# Mutating a minibinder against the HPr-like protein Crh

The target is the HPr-like protein Crh from Oscillospiraceae.

Target sequence: MIRVKITDRNGLHARPAGLVTSIAQAYPGEVFLEKGHERCNAKNIFAVMALEAEYGDFVNVIACGKNSEKIEKEIEKAIQGFDEASSGERSF

Starting binder sequence: MDRDLDEFVKKAYKKLKEAAEKGDPDVVQKGIEELAEELEDKVAEEEKEIYEKGIKDLKDEFAR

Co-folded model of the target and the binder:
């Protein structure tokens, strides 16, 4: 489990939610996102967006299975707008 | 841009959950189909697969 700060100014909106979902769906184990007292299955893009995580919020990423730490970090990058200038240059 | 899609999806998901809790499978089925059609018009081609999988998961979750 890792705790991720939302650094995207638009929060966990449709684009990062789609990236998170894509990563989670490719992972054979279970993946959950948790905000406060609310938890969702990260393999469902609608549930991810329904968390309503906003800029400055913290979300726990919980992957169960092999290479869970790698998957949790990939999801962190997707949540924080990593697809911007560092790896994906700008947001898409 | 994404703002209208984002709000639409959130509202539709909440409506579907409520309909499923009431055990109204016709409303759930039609709502999922309408959501899928609207997403097809509003979502980029590359994103369609993710949303289609989400629709399938909604059907499995709520239509059961």
């Amino acid at each position: 489990m890792i705790r991720v700060k939302i650094t995207d100014r638009n929060g966990l909106h449709a684009r990062p939610a789609g990236l998170v979902t894509s990563i989670a769906q490719a992972y054979p184990g279970e993946v959950f996102l948790e905000k406060g007292h609310e938890r969702c299955n990260a393999k469902n893009i609608f549930a991810v967006m329904a968390l309503e995580a906003e800029y400055g919020d913290f979300v726990n990423v919980i992957a169960c299975g092999k290479n869970s730490e790698k998957i949790e970090k990939e999801i962190e990058k997707a949540i924080q707008g990593f697809d911007e200038a560092s790896s994906g240059e700008r947001s898409f | 841009m994404d703002r209208d899609l984002d709000e639409f999806v959130k509202k539709a998901y909440k409506k579907l959950k409520e309909a499923a809790e009431k055990g109204d499978p016709d409303v759930v089925q039609k709502g999922i189909e309408e959501l899928a059609e609207e997403l097809e018009d509003k979502v980029a081609e590359e994103e369609k697969e993710i949303y289609e999988k989400g629709i399938k998961d909604l059907k499995d979750e709520f239509a059961r």

All structures and binding effects described here are computed predictions, and none has been measured.

## K53R

Q: Binder K53, on helix 3, only grazes target Q25. What does arginine do here?

A: Predicted binding is essentially unchanged, so the starting design remains the running best. R53 hydrogen-bonds to target Q25, and binder D6 gains contact with target H13. The new bond may offer little over bonding to water.

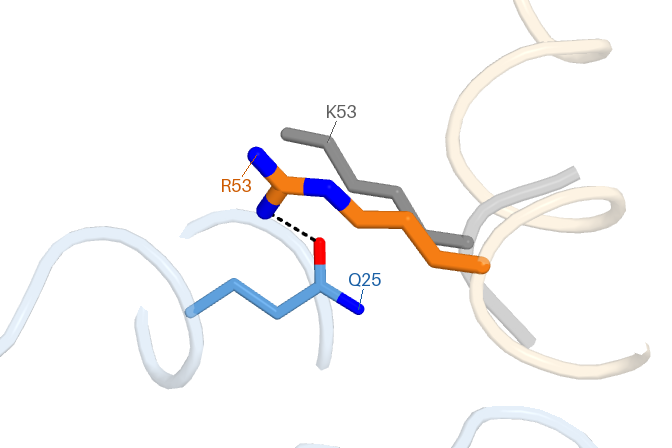
K53R beside target Q25, with the old side chain gray, the new one orange and target residues blue. These views use one predicted model apiece and draw its polar contacts as dashes; the text goes by what most predictions agree on, which may be fewer bonds.

## D57A

Q: Binder D57, on helix 3, lightly brushes target Q25, K43 and N44. How does alanine fare?

A: The mutation leaves predicted binding about the same and is not kept. A57 rests against target N44, and the lost carboxylate probably contributes little.

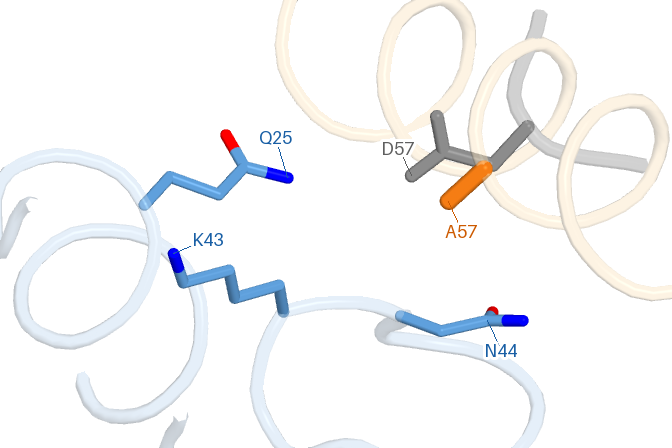
D57A with target Q25, K43 and N44.

## L58F

Q: Binder L58, on helix 3, lies against target F46. What happens with phenylalanine?

A: This mutant is a poorer predicted binder and is dropped. It has no reliable bound structure, so crowding of target F46 by the rigid ring is only a possible explanation.

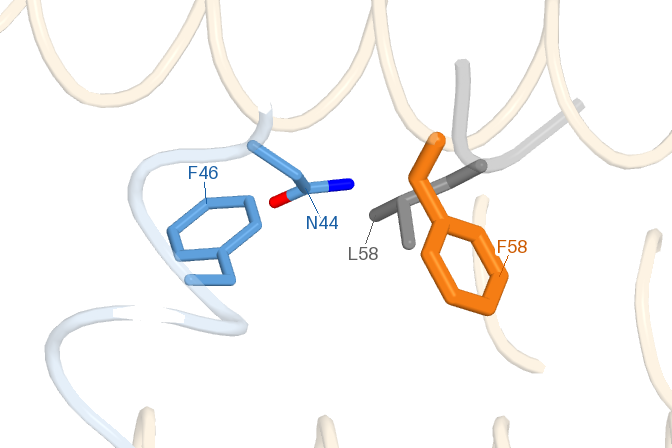
L58F with target N44 and F46.

## G54L

Q: Binder G54, on helix 3, makes faint contact with target F46. What follows from a change to leucine?

A: Predicted binding is reduced, and glycine stays. The mutant cannot be placed on the target with confidence. Having no side chain, glycine may leave room that target F46 needs.

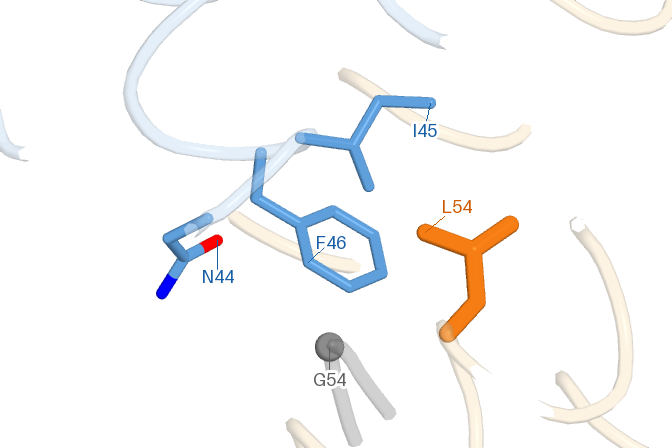
G54L with target N44, I45 and F46.

## D57R and L58Y

Q: Binder D57 skims target Q25, K43 and N44, while binder L58 meets target F46. How do arginine at 57 and tyrosine at 58 fare together?

A: The pair reduces predicted binding and is discarded. The binding arrangement is uncertain, and neither mutation is isolated, though L58F suggests that a ring at 58 could be enough to explain the loss.

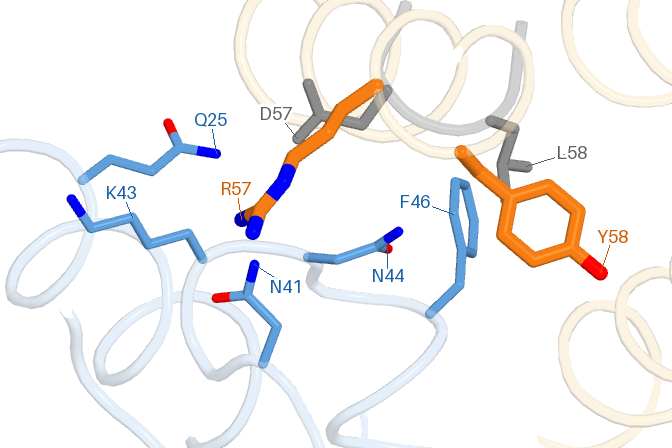
D57R and L58Y, overlaid on the earlier design's pose, with target Q25, N41, K43, N44 and F46.

## Y51W

Q: Binder Y51, on helix 3, leans on target F46. What is the effect of tryptophan?

A: Predicted binding is roughly unchanged, so tyrosine is retained. W51 spreads across target A14, I45, F46 and M49, while binder D6 touches target H13 and hydrogen-bonds to the backbone of target A14. The larger ring appears to fit, but the contacts do not explain why it brings no gain.

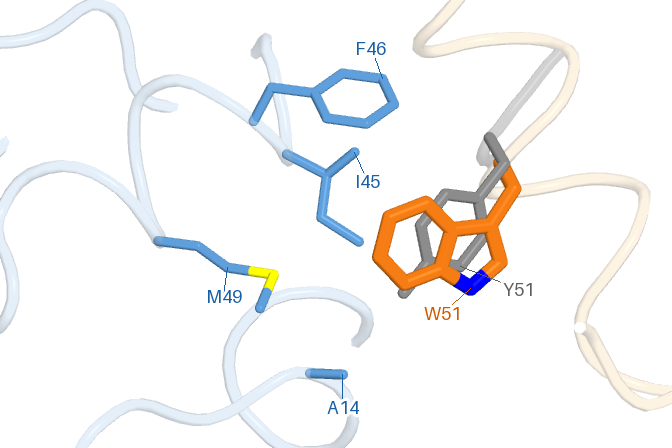
Y51W with target A14, I45, F46 and M49.

## E47D

Q: Binder E47, on helix 3, just reaches target R15. Does shortening it to aspartate matter?

A: With predicted binding about level, the running best stands. D47 keeps the same marginal contact, suggesting that neither acid pairs firmly with target R15.

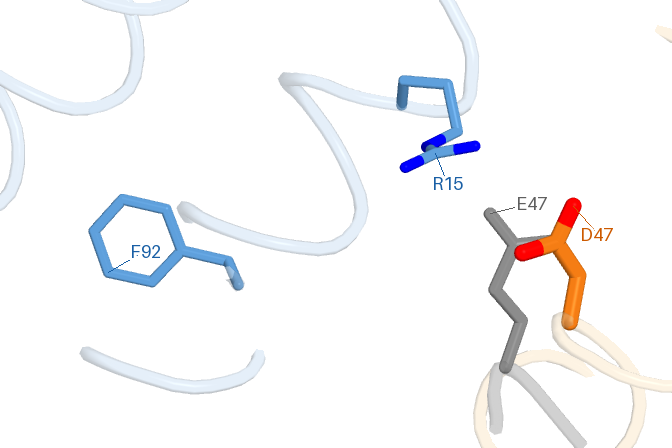
E47D with target R15 and F92.

## K10D and Y13H

Q: On helix 1, binder K10 contacts target M49 and E52, and binder Y13 covers target F46, A47 and A50. What do aspartate at 10 and histidine at 13 do?

A: They make a poorer predicted binder, which is set aside. No dependable complex emerges. D10 might repel target E52, and the smaller, more polar histidine might cover the nonpolar patch less well, but their effects cannot be separated.

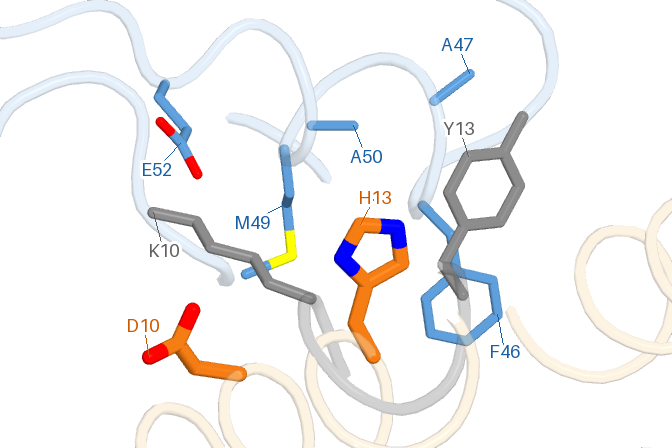
K10D and Y13H with target F46, A47, M49, A50 and E52.

## L39D

Q: Binder L39, on helix 2, touches target F46. How does aspartate compare?

A: Aspartate reduces predicted binding, so leucine remains. The mutant's position on the target is unresolved. Burying a charge beside a phenyl ring is probably costly and may also disturb the binder's fold.

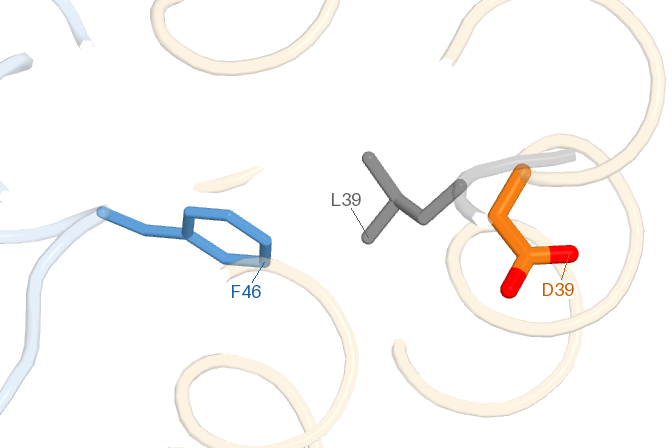
L39D with target F46.

## K10R

Q: Binder K10 lies along target M49 and E52. What changes with arginine?

A: Predicted binding hardly moves, and the mutation is not adopted. R10 contacts target M49 and A50 and hydrogen-bonds to the M49 backbone. It no longer rests on target E52, so gains and losses may cancel.

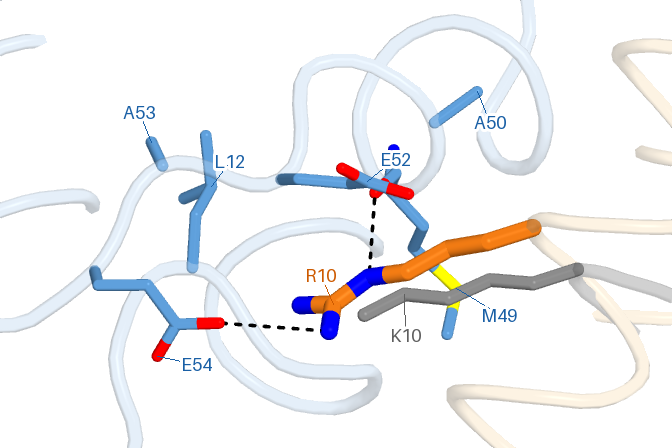
K10R with target L12, M49, A50, E52, A53 and E54.

## E47N

Q: Binder E47 has only a glancing contact with target R15. What if neutral asparagine replaces it?

A: Predicted binding is about unchanged, and E47 stays. N47 makes no lasting contact with the target, which, together with E47D, suggests a peripheral position.

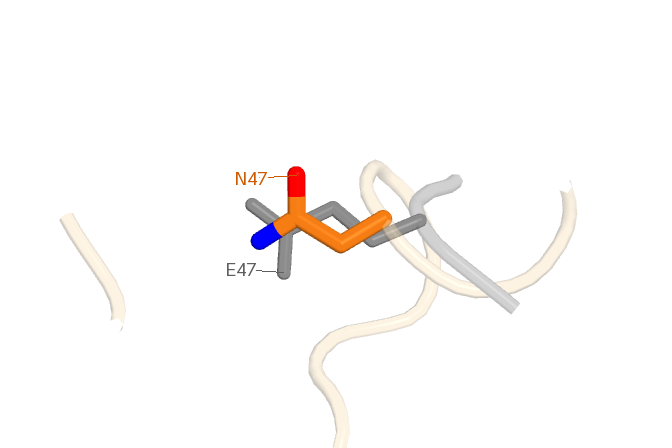
E47N, with the old binder overlaid on the new pose and no target residue near enough to draw.

## K10I and K14H

Q: On helix 1, binder K10 touches target M49 and E52, and binder K14 forms a salt bridge with that same glutamate. How do isoleucine at 10 and histidine at 14 perform?

A: The mutant is a comparable predicted binder and is not carried forward. I10 contacts target M49, A50 and E52, and binder H14 hydrogen-bonds to target E52. These contacts may compensate for the lost salt bridge.

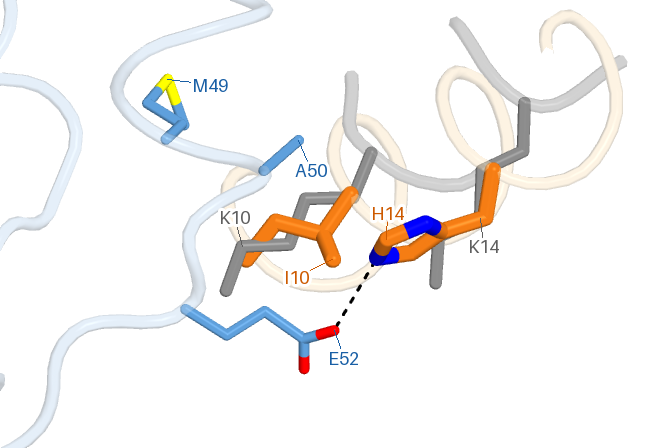
K10I and K14H with target M49, A50 and E52.

## G54M

Q: Binder G54 scarcely meets target F46. What does flexible methionine do in its place?

A: Predicted binding is reduced, leaving the running best as it is. There is no trustworthy bound structure, but losses with both leucine and methionine suggest too little space for a large side chain.

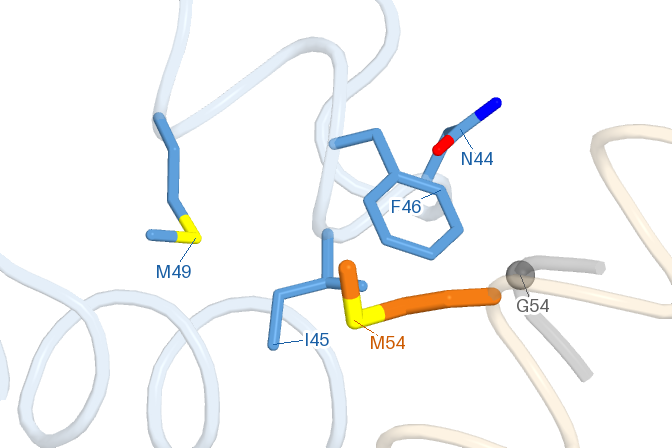
G54M, overlaid on the earlier design's pose, with target N44, I45, F46 and M49.

## I50V and D57E

Q: On helix 3, binder I50 sits against target I45, and binder D57 grazes target Q25, K43 and N44. What comes of valine at 50 and glutamate at 57?

A: Predicted binding is improved, and this mutant becomes the running best. V50 contacts target T21, S22 and I45, and its backbone hydrogen-bonds to target Q25. E57 hydrogen-bonds to target N41 and rests on target N44. The smaller valine may let the helix settle closer while glutamate reaches farther, but neither can be credited alone.

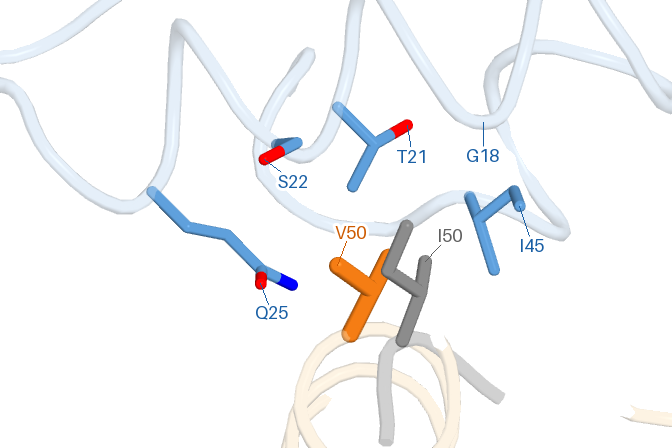
I50V with target G18, T21, S22, Q25 and I45.

## Y51L

Q: In the running best, binder Y51 contacts target I45 and F46. How does leucine fare?

A: It gives a much poorer predicted binder and is rejected. No convincing placement is found. Since tryptophan is tolerated in the starting design, this position probably needs a broad aromatic surface that leucine lacks.

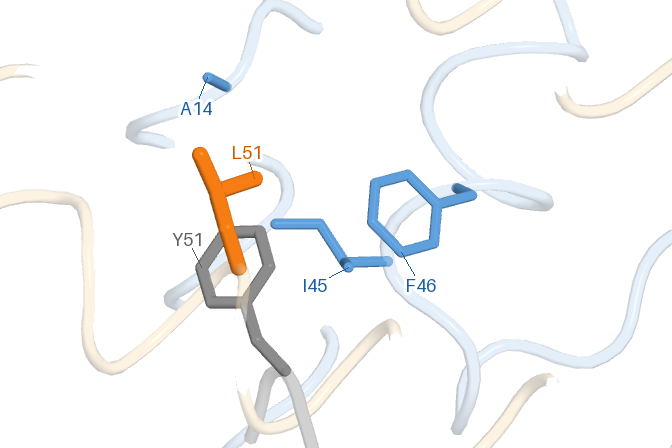
Y51L with target A14, I45 and F46.

## K53R alongside V50 and E57

Q: Binder K53 now rests against target Q25. What does arginine do in this setting?

A: Predicted binding is again nearly unchanged, so lysine stays. R53 lies against target Q25 and hydrogen-bonds to both its side chain and its backbone. As before, competition from water may limit the value of these bonds.

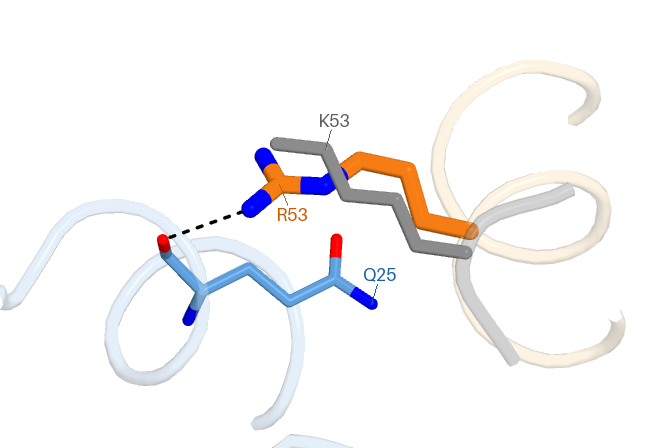
K53R with target Q25.

## D6T

Q: Binder D6, on helix 1, contacts target M49. What is the effect of threonine?

A: The mutant is a better predicted binder and takes over as the running best. T6 touches target H13 and M49 and hydrogen-bonds to the backbone of target A14, while binder K10 gains a salt bridge with target E54. D6 makes similar contacts in the Y51W mutant without benefit, so the gain may owe more to removing a charge beside the nonpolar methionine.

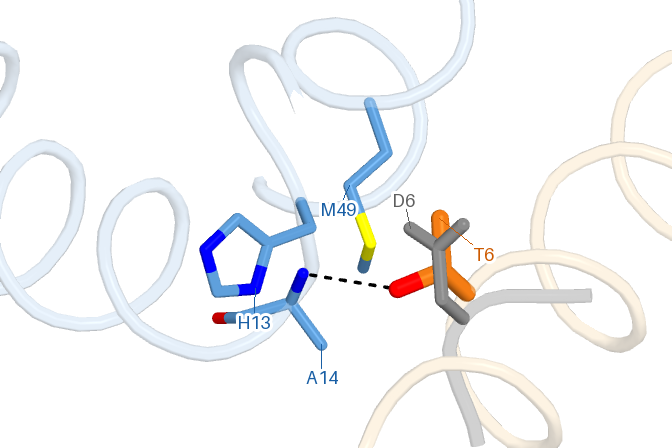
D6T with target H13, A14 and M49.

## V9S

Q: Binder V9, on helix 1, nestles against target F46 and M49. What happens with serine?

A: Serine improves predicted binding and joins the running best. S9 touches the same target residues, so the contacts do not explain the gain. A smaller side chain may ease a tight fit.

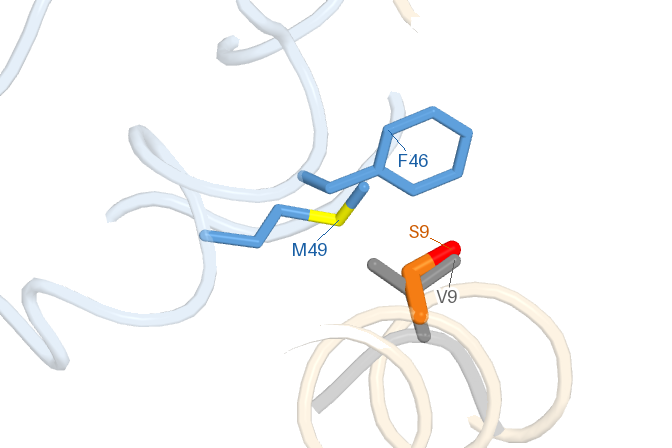
V9S with target F46 and M49.

## D6T, V9S, I50V and D57E together

The best design overall carries these four mutations and is a far better predicted binder than the starting design.

Final binder sequence: MDRDLTEFSKKAYKKLKEAAEKGDPDVVQKGIEELAEELEDKVAEEEKEVYEKGIKELKDEFAR

Its interface is modelled with confidence. Binder D2 and L5 now also engage the region around target A14, and binder E61 hydrogen-bonds to target N44. The salt bridge from binder K10 to target E54 does not persist.

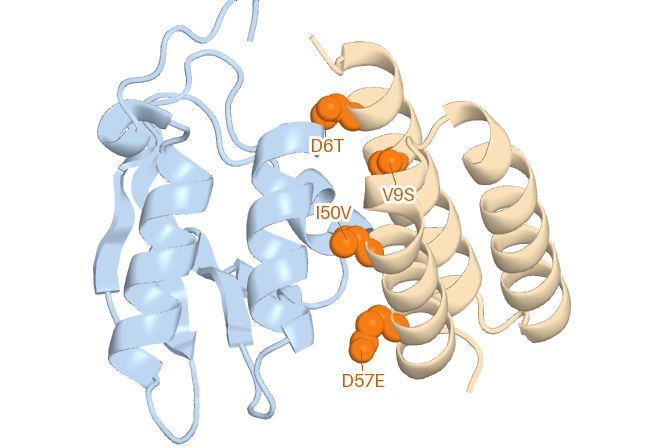
The final complex, with the target pale blue, the binder pale orange and side chains that differ from the start as orange spheres.

## What this target wants

The predictions favor a largely nonpolar pocket around target F46, built from binder Y13, L35, L39, Y51, I55 and L58. Within the binder, they favor an aromatic residue at 51, leucine at 39 and 58, glycine at 54 and a small serine at 9. Around the edge, they favor threonine at 6, near target H13, A14 and M49, and valine at 50 combined with glutamate at 57. Binder positions 47 and 53 tolerate the substitutions tried, and 10 and 14 accept some alternatives to lysine.

The changes to avoid, as modelled, are bulk at 54, a ring at 58, leucine at 51, aspartate at 39, and K10D combined with Y13H. Extra hydrogen bonds at the edge do not by themselves ensure improved predicted binding.